The target is a bacterial CYTH domain-containing protein.

Target sequence: MGLEIERKFLVNHTLWQPSDNGILYRQGYIYTHNGNTVRVRIAGNKGYLTLKGKTKGSVRSEFEYEIPLDDAGEMLDTLCDRPLIEKIRFKQKIGELTWEIDNFLGENQGLTLAEVELKNENQKVILPSWVTEEVTHDRRYYNSNLAKNPYSKW

Starting minibinder: MSEELVAFPIKLKPIQSMKDARGYEYVYYRLELKDPETGKEYVQFALVKRDRDGKFEPARFVVDGKRFEIDIDPDEREGEATKVVREV

The predicted pose of the binder on its target:
């Protein structure tokens, strides 16, 4: 878990069919500075604390720890910048890769993003038919930036 | 003061029901929408949240950069209807 290599894409809503196993995510940011982030997240009934480093290319350091759910709840309520990010995440395995498709809620309603985590920067990815524009390096779509400048205000 | 009300042709399909740890009930919908001004068709997704008092919060969706709110009863069956929505 030391490095995160991912690609991020927009999604064709007509072609993508959500399953019935989405997980509700609530997350917020305690710290965002110079590309580093400290994030608290509740995914379903599990809480997480995640530290991410500055992105270089498609790579960034990532350290994620499960924390007690009640602690995550209190941290979201008292330590995170507002508003929080809320989204439903769906996972879909295509070949050897797991795609994570996020439908954003609230102030980011209307946005759907798909992400895939890679083993290395040069790994070839067969794009599903429902993937559209790659936005890996478009900072507007970073969750930490969506928390500060939500999609409703673009 | 007055809000703009718009009649939207909508096909509504419930996908998933869930509760979070705080006790809020959610239903996630796929919406097939027809823009009443242009006739263009869109697919959007919306989450309906029922608060702890059993009341529904309005669902939100975006069509062509415009934001709307709609009251959807989470017990509604899949179907087509013209629904009154509020531009916000």
């Amino acid at each position: 878990m030391g490095l995160e290599i991912e690609r991020k894409f927009l999604v064709n809503h007509t072609l993508w069919q959500p399953s019935d196993n989405g997980i509700l995510y609530r997350q917020g940011y305690i710290y965002t500075h110079n590309g580093n982030t400290v994030r608290v997240r509740i995914a379903g009934n599990k809480g997480y604390l995640t530290l991410k480093g500055k992105t270089k290319g498609s790579v960034r350091s990532e350290f994620e720890y499960e924390i007690p759910l009640d602690d995550a709840g209190e941290m979201l309520d008292t330590l995170c910048d507002r508003p929080l990010i809320e989204k439903i995440r769906f996972k879909q395995k295509i070949g050897e890769l797991t795609w994570e498709i996020d439908n954003f809620l609230g102030e980011n309603q209307g946005l759907t993003l798909a992400e895939v985590e890679l083993k290395n920067e040069n790994q070839k990815v067969i794009l599903p038919s429902w993937v559209t524009e790659e936005v890996t390096h478009d900072r507007r779509y970073y969750n930490s930036n969506l928390a500060k400048n939500p999609y409703s205000k673009w | 003061m007055s809000e703009e009300l718009v009649a939207f042709p909508i096909k509504l399909k419930p996908i998933q029901s869930m509760k979070d740890a705080r006790g809020y009930e959610y239903v996630y919908y796929r919406l097939e929408l027809k823009d009443p001004e242009t006739g263009k068709e869109y697919v959007q997704f919306a989450l309906v949240k029922r608060d702890r008092d059993g009341k529904f919060e309005p669902a939100r969706f975006v069509v062509d950069g415009k934001r709307f709110e709609i009251d959807i009863d989470p017990d509604e069956r899949e179907g087509e209807a013209t629904k009154v929505v509020r531009e916000v």

All structures and binding effects described here are computed predictions, not measurements.

## Mutant 1: position 21

Swapping A to P at position 21 leaves predicted binding about the same. Proline brings this binder loop into fuller contact with target L69, which alanine only grazes, to no evident benefit. The starting design remains the parent.

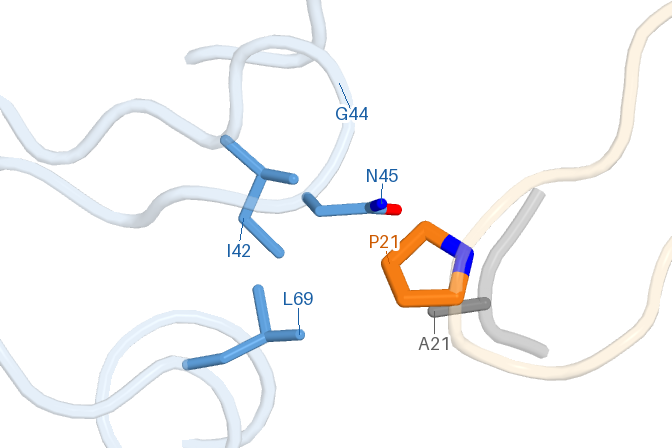
A to P at position 21, with the old side chain gray, the new one orange and target residues, including I42 and L69, blue. Throughout, dashed lines are the polar contacts of just the one model drawn; some don't hold up in repeat predictions, and the text doesn't count them.

## Mutant 2: positions 16 and 22

With Q to H at position 16 and R to W at position 22, predicted binding is reduced. On binder strand 1, Q16 hydrogen-bonds to the backbone of target D20 and G22, and histidine loses those bonds. Tryptophan removes a positive charge beside target R26 but makes little contact. Either swap could be responsible.

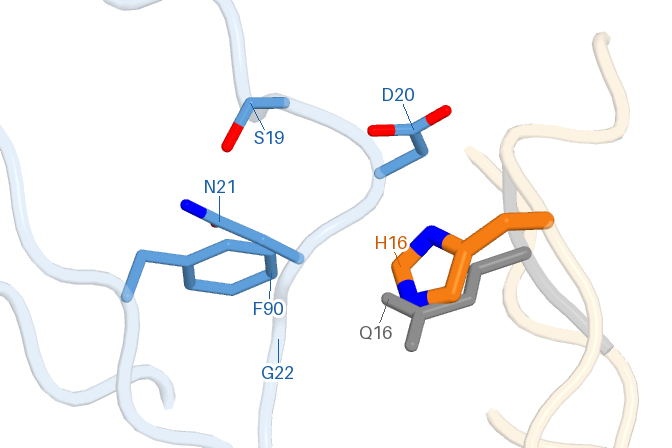
Q to H at position 16, beside target D20, N21 and G22.

## Mutant 3: positions 18, 45 and 47

Combining M to A at position 18, F to M at position 45 and L to A at position 47 gives a poorer predicted binder. On strand 3, methionine trades the ring's contacts with target H13, W16 and N103 for I88 and F90. Binder A18 and A47 only skim target L24 and L105, respectively. Thinner hydrophobic packing is a plausible cause.

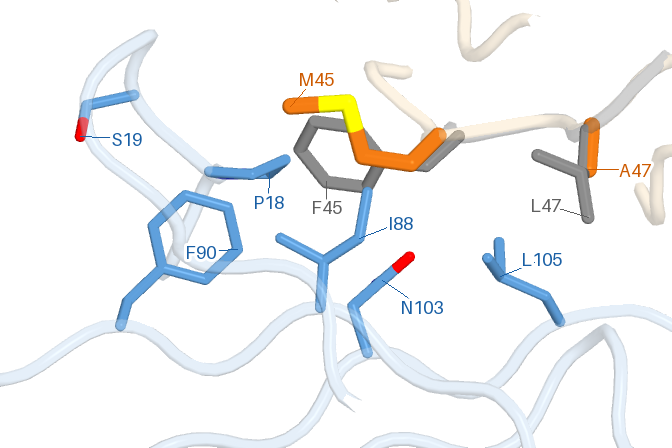
F to M at position 45 and L to A at position 47 near target P18, F90 and L105, with the parent overlaid on the new pose.

## Mutant 4: positions 15, 16 and 36

This mutant carries I to L at position 15, Q to E at position 16 and P to L at position 36, and is predicted to bind far more weakly. The pose shifts, and binder L15 leaves target P18 for D20 and F90. Binder E16 loses steady contact, perhaps because glutamate cannot donate hydrogen bonds as glutamine does. Position 36 stays off the interface.

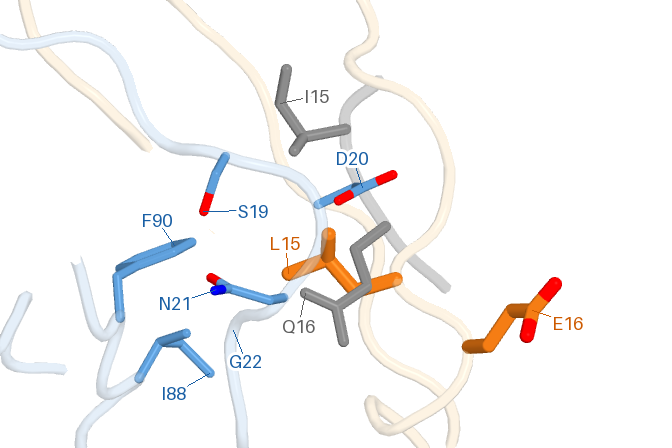
I to L at position 15 and Q to E at position 16 near target D20, G22 and F90, with the parent overlaid on the new pose.

## Mutant 5: positions 15, 26 and 43

Swapping I to S at position 15, Y to L at position 26 and V to T at position 43 greatly reduces predicted binding. The original residues rest against target P18, L24 and the H13–T14 pair, respectively. Smaller or more polar replacements may cover these less well, but the mutant cannot be placed reliably enough to tell.

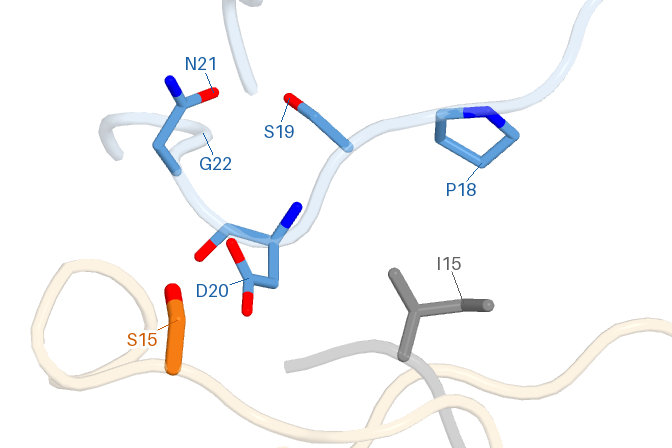
I to S at position 15 near target P18 and D20, with the mutant overlaid on the parent's pose.

## Mutant 6: positions 16, 20 and 47

Together, Q to N at position 16, D to E at position 20 and L to I at position 47 make a much poorer predicted binder. Binder E20 gains a salt bridge to target R26, and binder I47 still meets target L105. Asparagine keeps an amide but loses the bonds to target D20 and G22, suggesting that glutamine's reach matters.

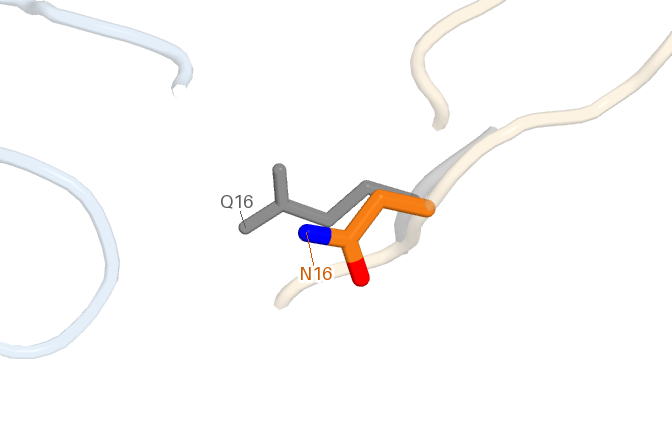
Q to N at position 16, with the parent overlaid on the new pose and no target residue near enough to draw.

## Mutant 7: positions 15 and 47

With I to V at position 15 and L to V at position 47, predicted binding is improved. The valines, well suited to strands, preserve the contacts with target P18 and L105. Binder R22 gains a salt bridge to target E86, while binder Y26 hydrogen-bonds to that glutamate and reaches target L105. The smaller side chains may let their neighbours settle closer. Both swaps enter the parent.

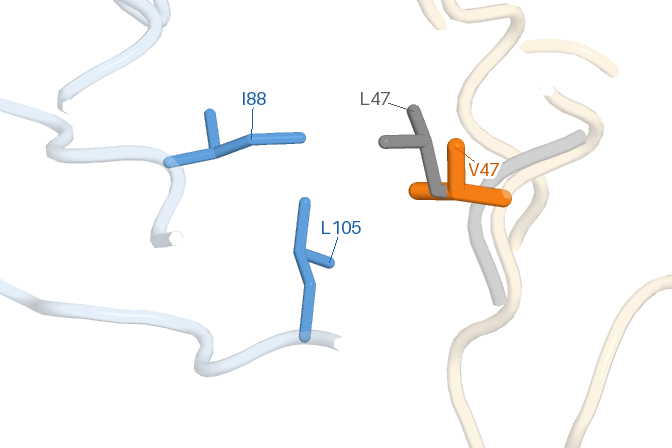
L to V at position 47, beside target I88 and L105.

## Mutant 8: positions 45, 49 and 61

A mutant with F to E at position 45, K to D at position 49 and F to L at position 61 is predicted to bind much more weakly. No reliable pose emerges. Likely costs are a charge replacing the ring against target W16 and P18, and an acid replacing the lysine paired with target E86. Binder F61 has little contact to lose.

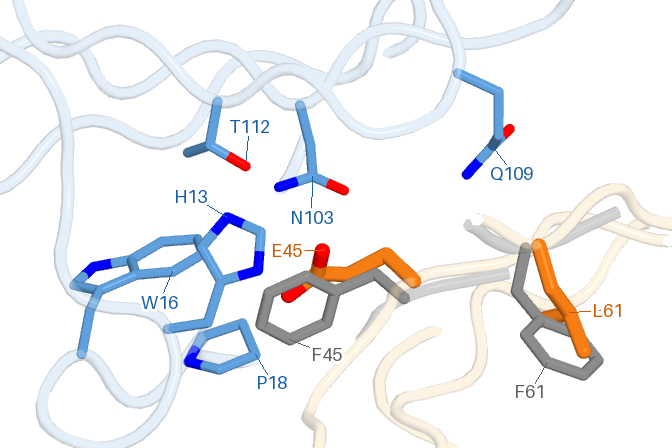
F to E at position 45 and F to L at position 61 near target W16, P18 and Q109, with the mutant overlaid on the parent's pose.

## Mutant 9: position 14

Swapping P to F at position 14 yields a better predicted binder, which becomes the parent. Neither residue steadily touches the target from this strand 1 site. Binder Y26 now leans against target E86, and binder D20 draws away from target L24, but these changes do not clearly explain the gain.

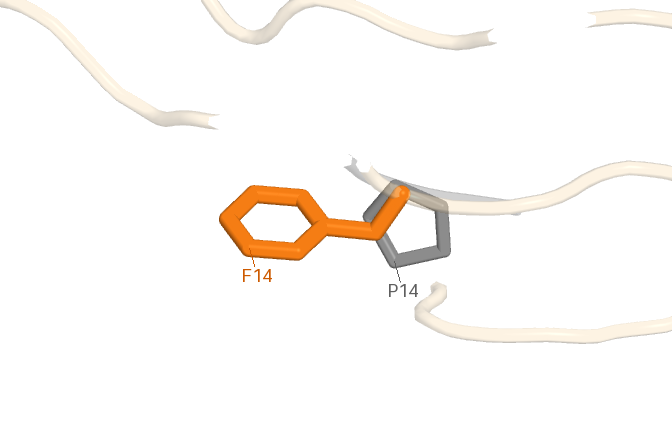
P to F at position 14, with no target residue near enough to draw.

## Mutant 10: positions 47 and 49

After V to K at position 47 and K to R at position 49, predicted binding is sharply reduced. In a different pose, binder K47 takes over the salt bridge to target E86, and binder R49 has no steady partner. Relocating the bridge apparently cannot make up for losing valine's hydrophobic contact with target L105.

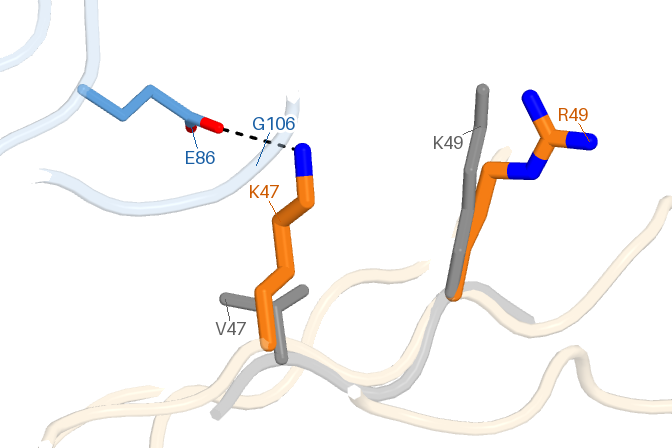
V to K at position 47 and K to R at position 49 near target E86 and G106, with the parent overlaid on the new pose.

## Mutant 11: positions 21, 71 and 83

This mutant carries A to E at position 21, D to N at position 71 and K to R at position 83, and is predicted to bind more tightly. Binder E21 forms a salt bridge with target R26 and lies against target I42 and L69. Binder D20 also pairs with that arginine, while binder R22 releases target E86. Of the swapped residues only E21 steadily touches the target, though its effect is not isolated. All three swaps carry forward.

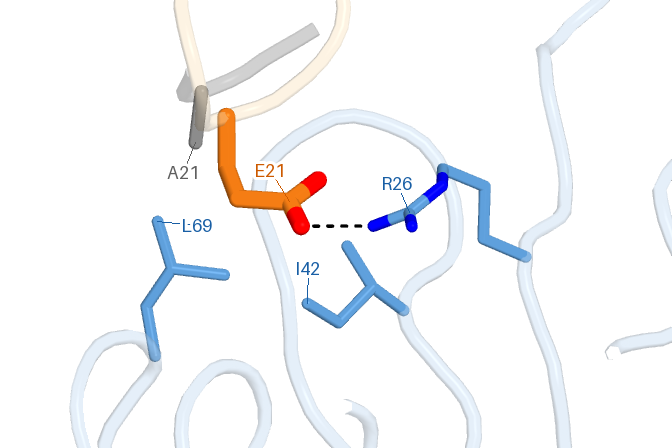
A to E at position 21, beside target R26, I42 and L69.

## Mutant 12: positions 22, 28 and 61

Combining R to W at position 22, Y to M at position 28 and F to N at position 61 reduces predicted binding. On strand 2, methionine still meets target I88 and F90 but loses tyrosine's contact with P18 and hydrogen bond to N103. Binder W22 and N61 only brush the surface, and binder D20 loses its bridge to target R26. Any of these losses could contribute.

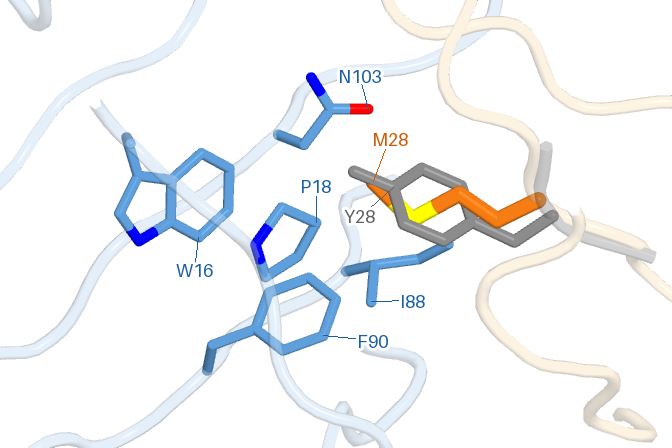
Y to M at position 28, among target P18, I88, F90 and N103.

## Mutant 13: position 21

With E to N at position 21, predicted binding is essentially unchanged. Asparagine hydrogen-bonds to target R26 and keeps contact with I42, though not L69. A neutral polar partner for the arginine therefore seems sufficient here. The parent keeps E21.

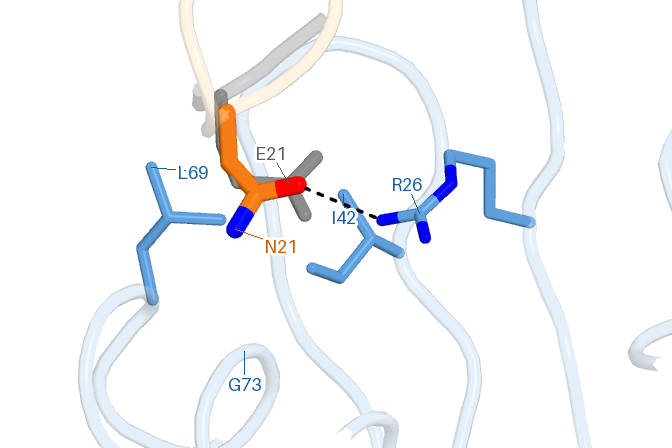
E to N at position 21, beside target R26, I42 and L69.

## Mutant 14: positions 20, 43 and 46

Swapping D to N at position 20, V to N at position 43 and A to H at position 46 gives a far poorer predicted binder. Position 20 loses its salt bridge to target R26, and positions 43 and 45 lose their backbone hydrogen bonds to target H13 and Q109. New bonds from binder N43 and H46 to target T14 and Q109 apparently do not compensate.

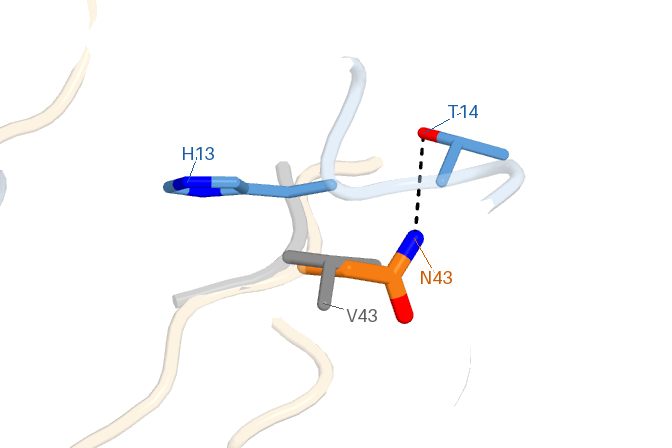
V to N at position 43, beside target H13 and T14.

## Mutant 15: positions 15 and 21

With V to I at position 15 and E to A at position 21, the design is predicted to bind far more weakly. The pose shifts: binder I15 leaves target P18, binder A21 moves from target R26 to D77, and binder Q16 loses its hydrogen bonds. Both residues fit the original pose in the starting design, so their cost probably depends on the surrounding sequence.

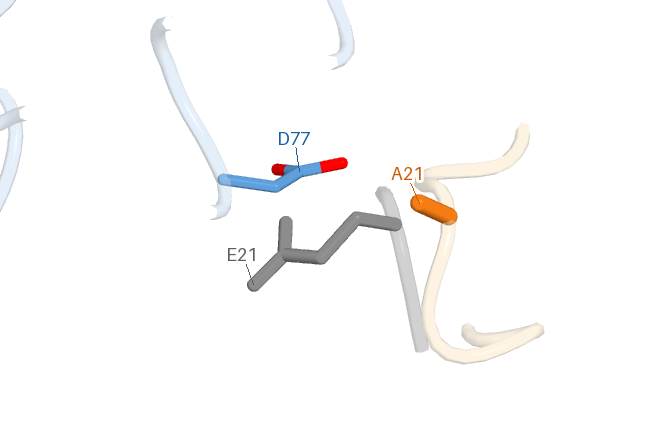
E to A at position 21 near target D77, with the parent overlaid on the new pose.

## Mutant 16: positions 43 and 45

Together, V to K at position 43 and F to Y at position 45 leave predicted binding about level. Tyrosine adds hydrogen bonds to the backbone of target F104, G110 and L111 but leaves W16 and P18. Position 43 loses its backbone bond to target H13. Gains and losses may cancel, and the parent stands.

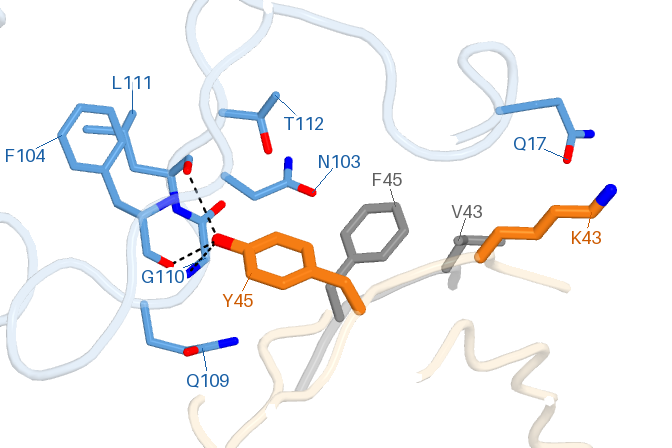
V to K at position 43 and F to Y at position 45, with target F104, Q109, G110 and L111.

## Mutant 17: positions 30 and 47

Swapping R to H at position 30 and V to F at position 47 makes a poorer predicted binder. Position 30 touches the target only lightly either way, while phenylalanine extends from target L105 to I88 and N103. The contacts do not explain the decline.

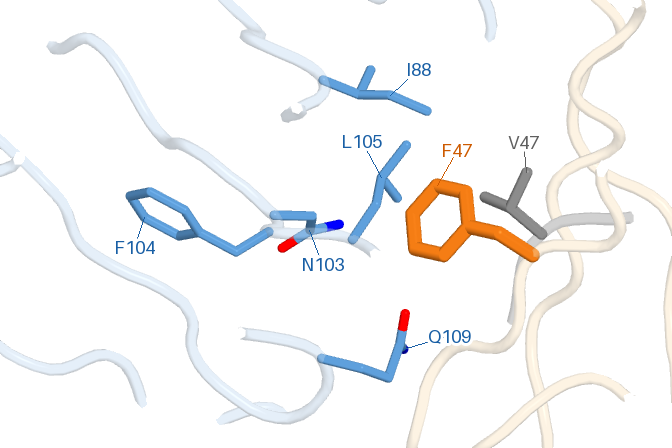
V to F at position 47, beside target I88, N103 and L105.

## The resulting design

The best design is mutant 11, a far better predicted binder than the start. It accumulates F14, V15, E21, V47, N71 and R83.

Final sequence: MSEELVAFPIKLKFVQSMKDERGYEYVYYRLELKDPETGKEYVQFAVVKRDRDGKFEPARFVVDGKRFEINIDPDEREGEATRVVREV

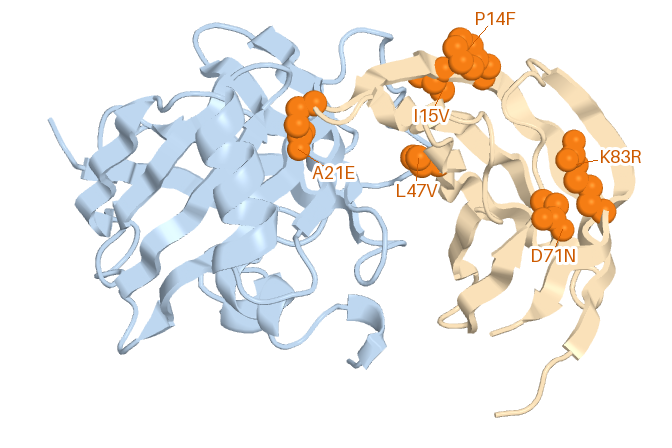
The final complex, with the target pale blue, the binder pale orange and side chains that differ from the start as orange spheres.

The predictions favor aromatic residues at binder positions 28 and 45, over the target surface formed by W16, P18, I88, F90 and N103. Beside them, they favor compact hydrophobics at positions 15 and 47, against target P18 and L105. Around this core, binder Q16 supplies a long amide for the backbone of target D20 and G22, binder Y26 and K49 engage target E86, and positions 43 and 45 make backbone bonds to target H13 and Q109. Target R26 suits an acid at position 20 with glutamate or asparagine at 21. Binder F14 is favored without direct contact.

The predictions disfavor replacing binder Q16 or Y28, tryptophan at 22, charge at 45 or 47, and an acid at 49. These cautions all come from combined swaps, so the cost of each alone remains uncertain.